# Mutating a minibinder against an alphaproteobacterial PAS domain

The target is a PAS domain-containing protein from Alphaproteobacteria, and the sequence here may be just one domain of it.

Target sequence: MPSRADLDPLAIWDALPYVWMCDYLRDSHRFRFRLAGEELNFFHHGNLVGRYLDDLIPIKFRKEINNNYLKIVKTPCFLYAEGAIHSLTRQAVRGERLVLPLRETGTEASLILGITIVSYAPDFSDETGAATPNTRYIPVPNPCLCDAPAD

Starting 87-residue minibinder: RKERVEKFEDGDNIYEFIFDDNGRLIKAIRAKKEGGKYKKEEIDFSKRDSRLLQLAYKILSQFYPRKHLEEFFFYLKQIADVIDDIQ

Structure prediction before any mutation:
Amino acid sequence: MPSRADLDPLAIWDALPYVWMCDYLRDSHRFRFRLAGEELNFFHHGNLVGRYLDDLIPIKFRKEINNNYLKIVKTPCFLYAEGAIHSLTRQAVRGERLVLPLRETGTEASLILGITIVSYAPDFSDETGAATPNTRYIPVPNPCLCDAPAD
Amino acid sequence: RKERVEKFEDGDNIYEFIFDDNGRLIKAIRAKKEGGKYKKEEIDFSKRDSRLLQLAYKILSQFYPRKHLEEFFFYLKQIADVIDDIQ
């Protein structure tokens, strides 16, 4: 399981605008943004920090997509998605994302870390509101450097 | 010019990872031995339209040794190609 402590922002400075992180709230099965890069805040026309991930999902897809994010922490696994991504203002664009689980203070996943790249291609429009992203689950690669004994 | 190349073998596979002078992965090459010859497969991260793969490699390298990431990125590329073909 990747560890939050091993993530060095200076080593990935050029990725930070596209990175986001959510706390996994086990009691409510919800994800709340702890941080979000400026490209994400720009796309959503708002500050994501403190908002809930499921609030970004159109209501008719919310249950399905939230269940996809729950698999990341429960299996655990990575998630790759490609396709329609909706903003807080309901604009849809084409995008890709990779989401992985992180542990912080224990051995179980308590965070998710995501990378989202969007395309503002003028030809793309989700006027029908029909599309959800194409989603694939990827086994957590082994071995993980952060799985070394804690002593 | 200032590109750094890392080579290693894993079974019938020889991997080459090519990095720029900032330490970014720009190309991955897998040479698999079949019938006494090598068949090569490569991914050019610097010339691809998807920035996701470049950023994911940089981030995942914080958590995983590079040799464990080579199969992951060839796998991820195959997933992305299958999704495009389904459309």

The site is a largely hydrophobic face of the target's sheet, including Phe78, Tyr80, Leu98, Leu100, Ile115 and Ile138, bordered by its N-terminal helices and by charged residues such as Glu96 and Arg136. The binder lays two helices across it. All structures and outcomes here are computed, and none has been tested by experiment. Each mutant is compared with the template, the best design up to that point.

## 1. L52Y/F74Y/D85E

Predicted binding is improved with L52Y/F74Y/D85E. In the binder's first helix, Tyr52 keeps the leucine's packing and adds hydrogen bonds to the backbone of target Leu98 and Ile115. In the second helix, two previously idle positions engage: Tyr74 hydrogen-bonds to the backbone of target Pro139, and the longer Glu85 reaches target Arg136 for a salt bridge. The pose also shifts, so the credit cannot be divided. This mutant becomes the template.

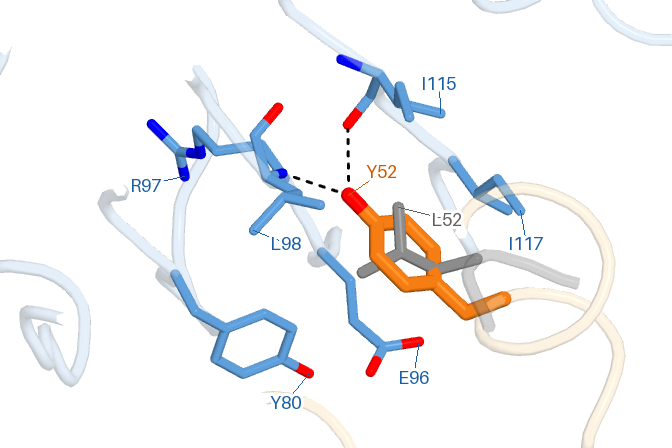
L52Y, with the old side chain in gray, the new one in orange, and target residues including Tyr80, Leu98 and Ile115 in blue. Throughout, dashed lines are the polar contacts of just the one model drawn; the text goes by what most predictions agree on, which may be fewer bonds.

## 2. I59V/L60P/E85F

I59V/L60P/E85F is predicted to weaken binding severely, and no reliable pose emerges. In the template, Ile59 touches target Ile12 and Ile115, and Leu60 rests on target Phe78. Proline probably disrupts the first helix, while Phe85 cannot form the salt bridge.

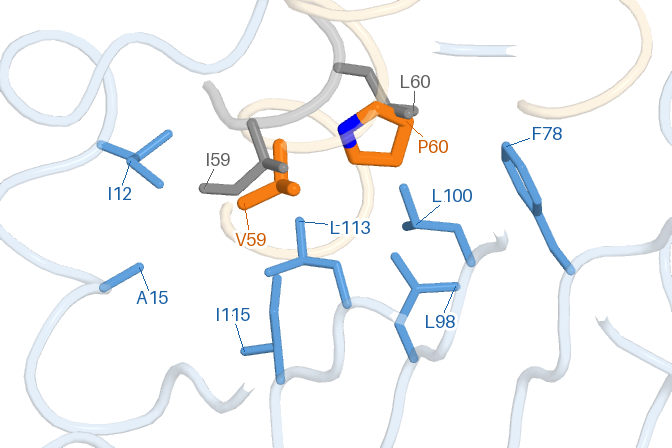
I59V and L60P near target Ile12, Phe78 and Ile115.

## 3. R51K/I59M/I86L

With R51K/I59M/I86L, the modelled interface deteriorates sharply. Lys51 gains a hydrogen bond to target Tyr18, but Met59 trades target Ile12 for Leu113, and binder residues 52 and 55 lose target Ile115. Leu86 only grazes the target, whereas isoleucine covered its Tyr80, Glu82, Asn134 and Arg136. Both helices seem less well seated.

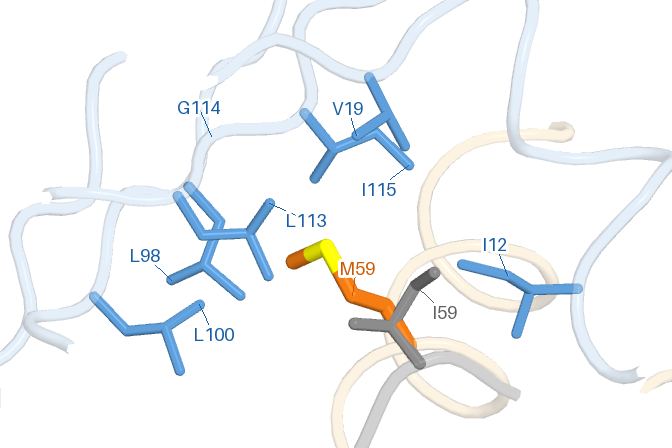
I59M among target Ile12, Leu113 and Ile115.

## 4. Y52K/K67L/V82L

The predicted effect of Y52K/K67L/V82L is strongly negative. Lys52 forms a salt bridge with target Glu96 but gives up the tyrosine's other packing and both backbone hydrogen bonds, probably a poor exchange. Leu67 loses a loop contact with target Ala150, and Leu82 keeps the valine's partners.

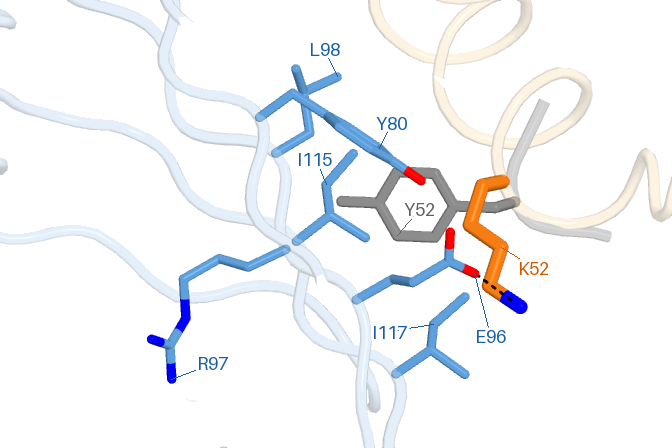
Y52K beside target Tyr80, Glu96, Leu98 and Ile115.

## 5. Q78N

Q78N alone greatly reduces predicted binding. Gln78, on the binder's second helix, lies against target Ile138, and asparagine, one methylene shorter, makes no steady contact. Binder Tyr52 also loses both backbone hydrogen bonds, suggesting that this modest contact helps position the whole binder.

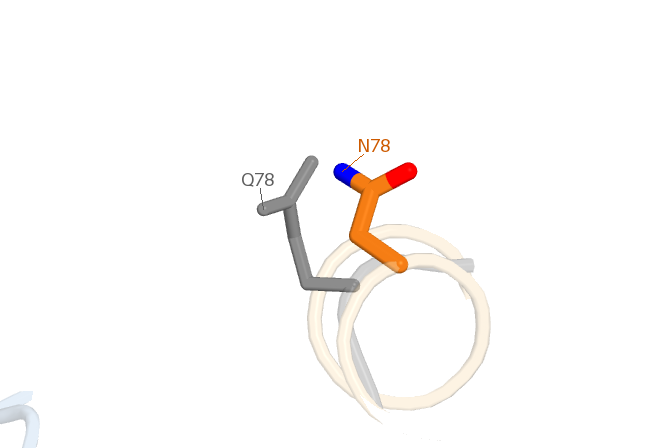
Q78N, with the old binder laid onto the new pose and no target residue near enough to draw.

## 6. E70K

E70K is predicted to strengthen binding. Glu70, in the second helix, had no steady partner, and the lysine only brushes target Asp147 and Ala148. A better charge match with the acidic tail is plausible, though the contacts explain little. Lys70 is carried into the template.

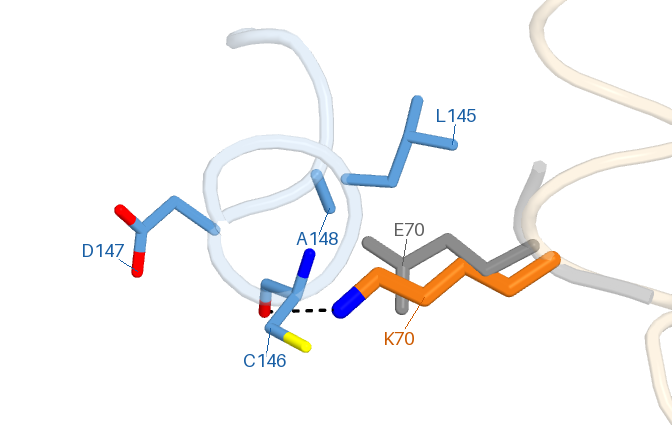
E70K near target Asp147 and Ala148.

## 7. E34D/R51Y/V82L

Predicted binding is reduced for E34D/R51Y/V82L. Binder position 34 is away from the interface, Tyr51 still touches target Ile117, and Leu82 still meets target Tyr80, Arg136 and Ile138. Binder Tyr75 and Ile86 each lose a contact, perhaps because the leucine nudges their helix, but the cause is unclear.

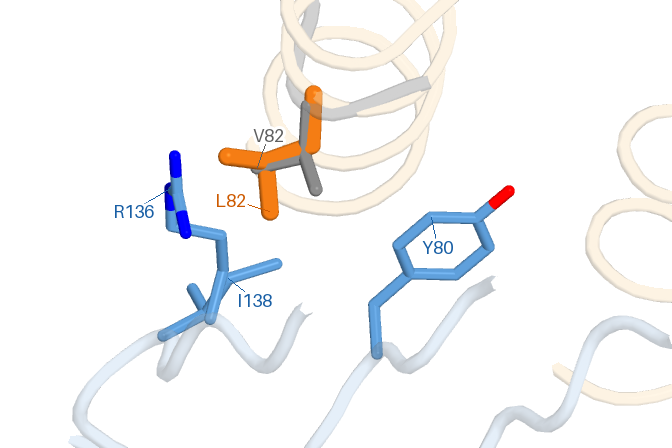
V82L against target Tyr80, Arg136 and Ile138.

## 8. R30W/R51W/F63R

For R30W/R51W/F63R the predicted effect is severely negative, leaving no dependable pose. Binder Phe63 normally sits among target Pro2, Leu7, Leu100, Leu102 and Leu113, an unwelcoming place for arginine's charge. That is the likeliest cause, although the tryptophans, one outside the interface and one replacing the contact with target Ile117, may contribute.

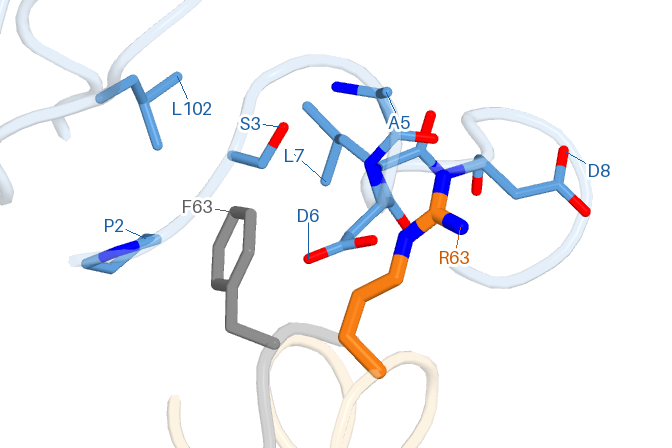
F63R laid onto the earlier design's pose, near target Pro2, Leu7 and Leu102.

## 9. L55Q/I83Y/E85Y

The modelled interface deteriorates markedly with L55Q/I83Y/E85Y. Gln55 puts a polar amide on a hydrophobic patch, keeping target Ala15 and Ile115 but losing Tyr18 and Ile117. Tyr83 leaves target Tyr80 for Glu96, and Tyr85 replaces the salt bridge to target Arg136 with a hydrogen bond. Any of these could be costly.

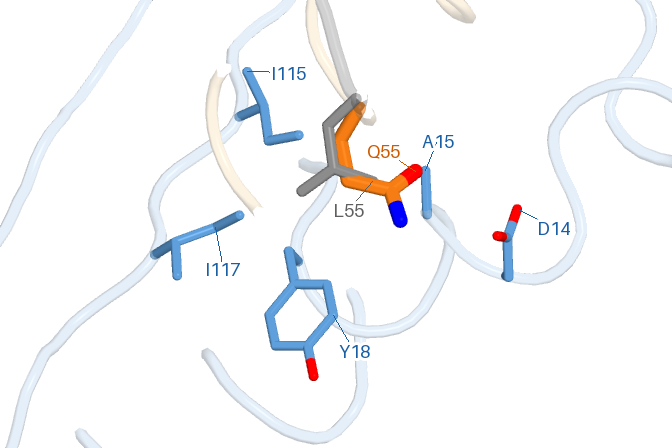
L55Q near target Ala15, Tyr18, Ile115 and Ile117.

## 10. E41Y/F63W/Y75M

E41Y/F63W/Y75M is predicted to weaken binding substantially. Trp63 gains a hydrogen bond to the backbone of target Ser3 but loses Leu113, perhaps fitting the pocket less well. Met75 keeps target Phe78 while exchanging Ile138 and Val140 for Pro141. A new contact from Tyr41 to target Asp151 does not rescue the combination.

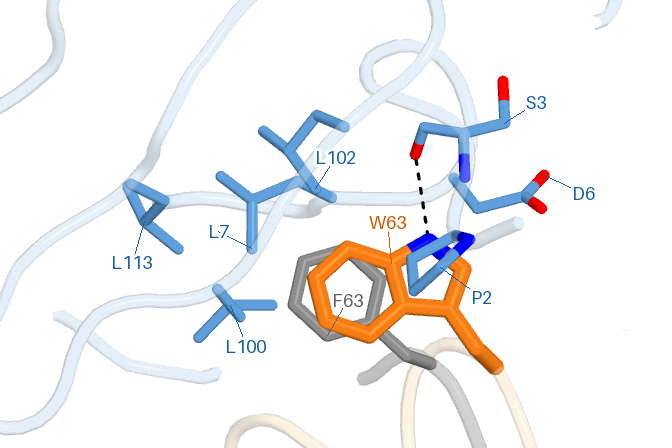
F63W among target Ser3, Leu7, Leu100 and Leu113.

## 11. I59V/F63L/K70E

Predicted binding is essentially unchanged by I59V/F63L/K70E. Val59 retains target Ile115 without Ile12, Leu63 stays in the pocket without reaching target Leu100 or Leu113, and Glu70 lets go of the target's tail. Smaller hydrophobic residues appear tolerable at 59 and 63, though opposing effects may cancel. The template stays.

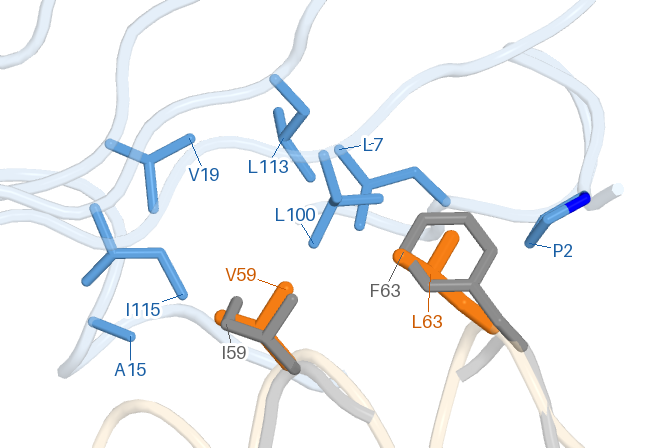
F63L and I59V near target Leu7, Leu100, Leu113 and Ile115.

## 12. K39R/I79M/I83N

K39R/I79M/I83N brings a large reduction in predicted binding. Binder position 39 makes no contact either way. Met79 moves from target Leu98 to Tyr80 and Arg136, polar Asn83 loses target Tyr80, and the salt bridge from binder Glu85 disappears. The second helix probably relies on one or both isoleucines to sit properly.

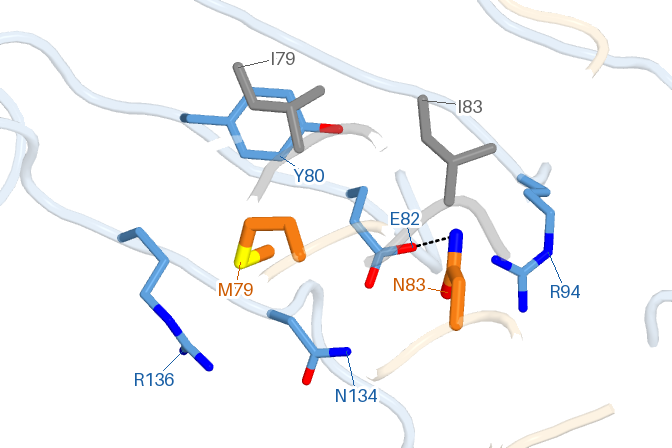
I79M and I83N near target Tyr80 and Arg136, with the old binder laid onto the new pose.

## 13. R30S/Y52E/I59V

The predicted effect of R30S/Y52E/I59V is positive. Glu52 keeps most of the tyrosine's packing and the hydrogen bond to the backbone of target Leu98, despite lying near the like-charged target Glu96. Binder Ser50 now hydrogen-bonds to that glutamate, and binder Leu60 regains target Leu100. Val59 holds target Ile115, and Ser30 makes no contact. No one mutation can claim the gain, and all three enter the template.

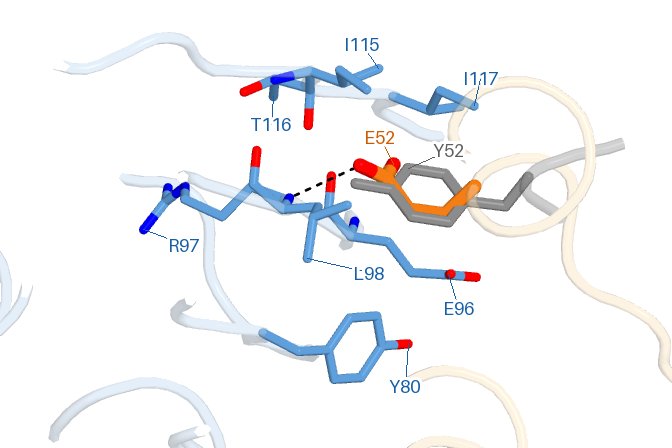
Y52E beside target Tyr80, Glu96, Leu98 and Ile115.

## 14. Q62P/E85K/I86L

With Q62P/E85K/I86L, predicted binding is much reduced. Pro62 loses the glutamine's hydrogen bond to the backbone of target Asp8 and probably distorts the first helix. Lys85 swaps the salt bridge to target Arg136 for a like charge with no steady contact, and Leu86 loses target Asn134.

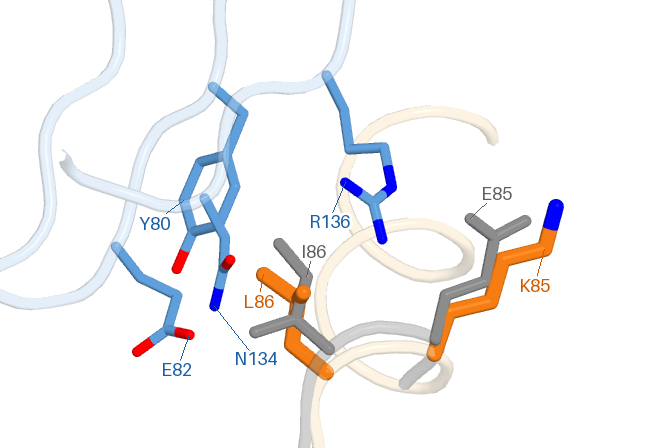
I86L and E85K near target Tyr80, Glu82, Asn134 and Arg136.

## 15. E52Y/L55M/E71D

The modelled interface deteriorates with E52Y/L55M/E71D. Tyr52 recovers its hydrogen bond to the backbone of target Ile115, but binder Ser50 loses its bond to target Glu96. Met55 keeps target Tyr18 and Ile117 while dropping Ala15 and Ile115, and Asp71 merely skims target Leu145.

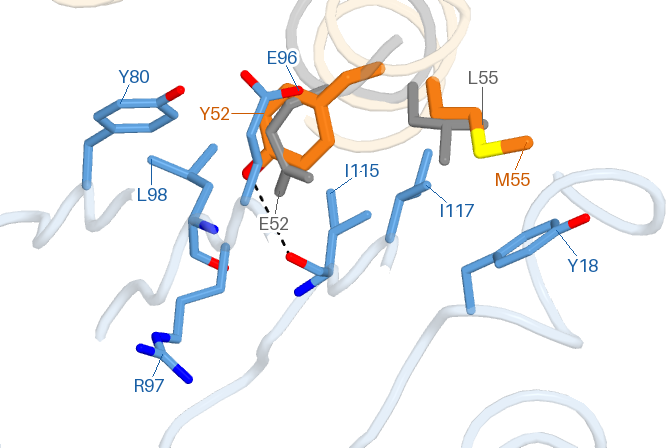
E52Y and L55M near target Tyr18, Glu96 and Ile115.

## 16. G23N/E52Y/L55M

G23N/E52Y/L55M is predicted to weaken binding. Asn23 lies in a loop away from the target. This time Met55 keeps all the leucine's partners, so lost packing there cannot explain both this mutant and the previous one. Both lack the hydrogen bond from binder Ser50, but the effects of Tyr52 and Met55 cannot be separated.

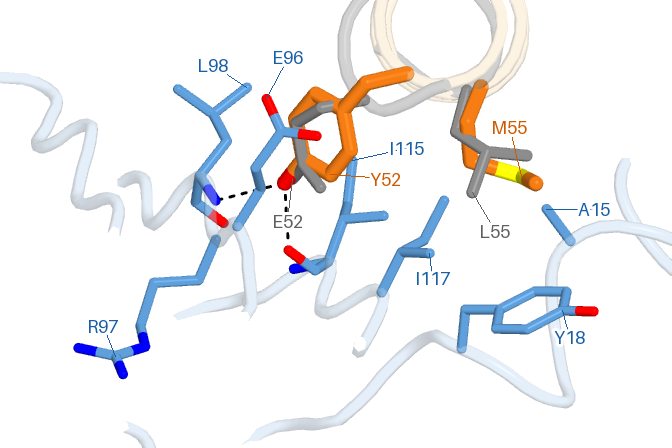
E52Y and L55M near target Ala15, Tyr18, Leu98 and Ile115.

## 17. A56L

The predicted effect of A56L is strongly negative. Ala56, in the first helix, lightly touches target Leu98 and Ile115, and leucine presses against both. Meanwhile binder Ser50 loses target Glu96, binder Arg51 loses target Ile117, and binder Glu52 loses target Arg97. The extra bulk probably props the helix out of position.

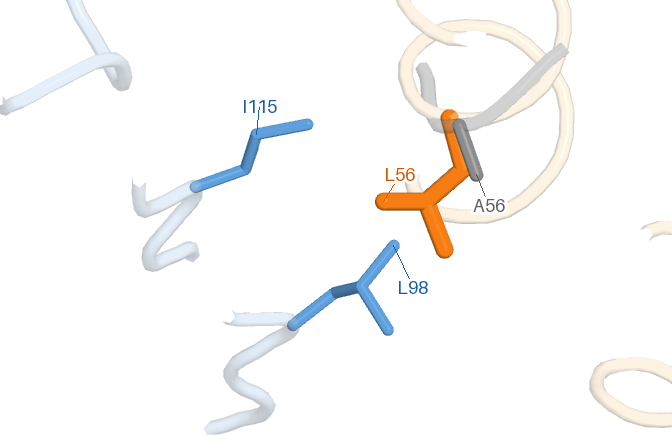
A56L against target Leu98 and Ile115.

## What this target wants

The best design is mutant 13, which carries R30S/L52E/I59V/E70K/F74Y/D85E relative to the start. Its predicted binding is greatly improved, and its modelled interface is confident.

Final sequence: RKERVEKFEDGDNIYEFIFDDNGRLIKAISAKKEGGKYKKEEIDFSKRDSRELQLAYKVLSQFYPRKHLKEFFYYLKQIADVIDEIQ

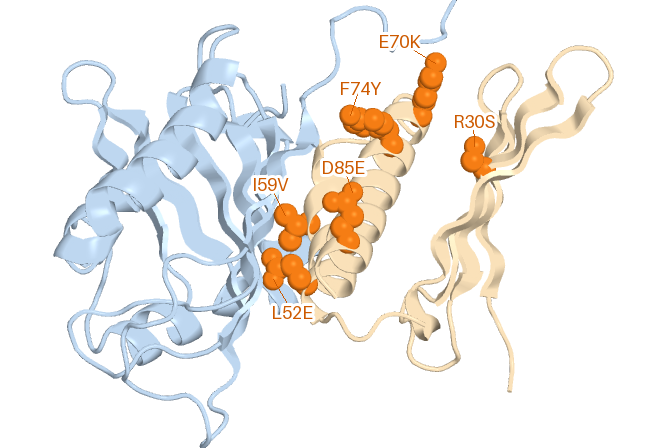
The final complex, with the target in pale blue, the binder in pale orange and side chains that differ from the start as orange spheres.

On the binder's first helix, the predictions favor hydrophobic residues at 55, 59, 60 and 63, with phenylalanine or leucine at 63 in the target's leucine-rich pocket, and a small alanine at 56. Position 52 does well with glutamate or tyrosine, which both lie along the sheet and hydrogen-bond to the backbone of target Leu98. Binder Ser50, Arg51, Lys58 and Gln62 add polar contacts around this patch.

On the second helix, they favor lysine at 70, glutamine's reach at 78, and the branched Ile79, Val82, Ile83 and Ile86 over target Tyr80 and its neighbors. Binder Tyr74 and Tyr75 cover the region around target Ile138 and Pro139, and Glu85 pairs with target Arg136.

The predictions argue against extra bulk at 56 and a shorter side chain at 78. Less certainly, since these came in combinations, they disfavor helical prolines, polar residues at 55, 63 or 83, lysine at 52, and losing the acid at 85. A new contact is no gain in itself if it unseats the surrounding ones.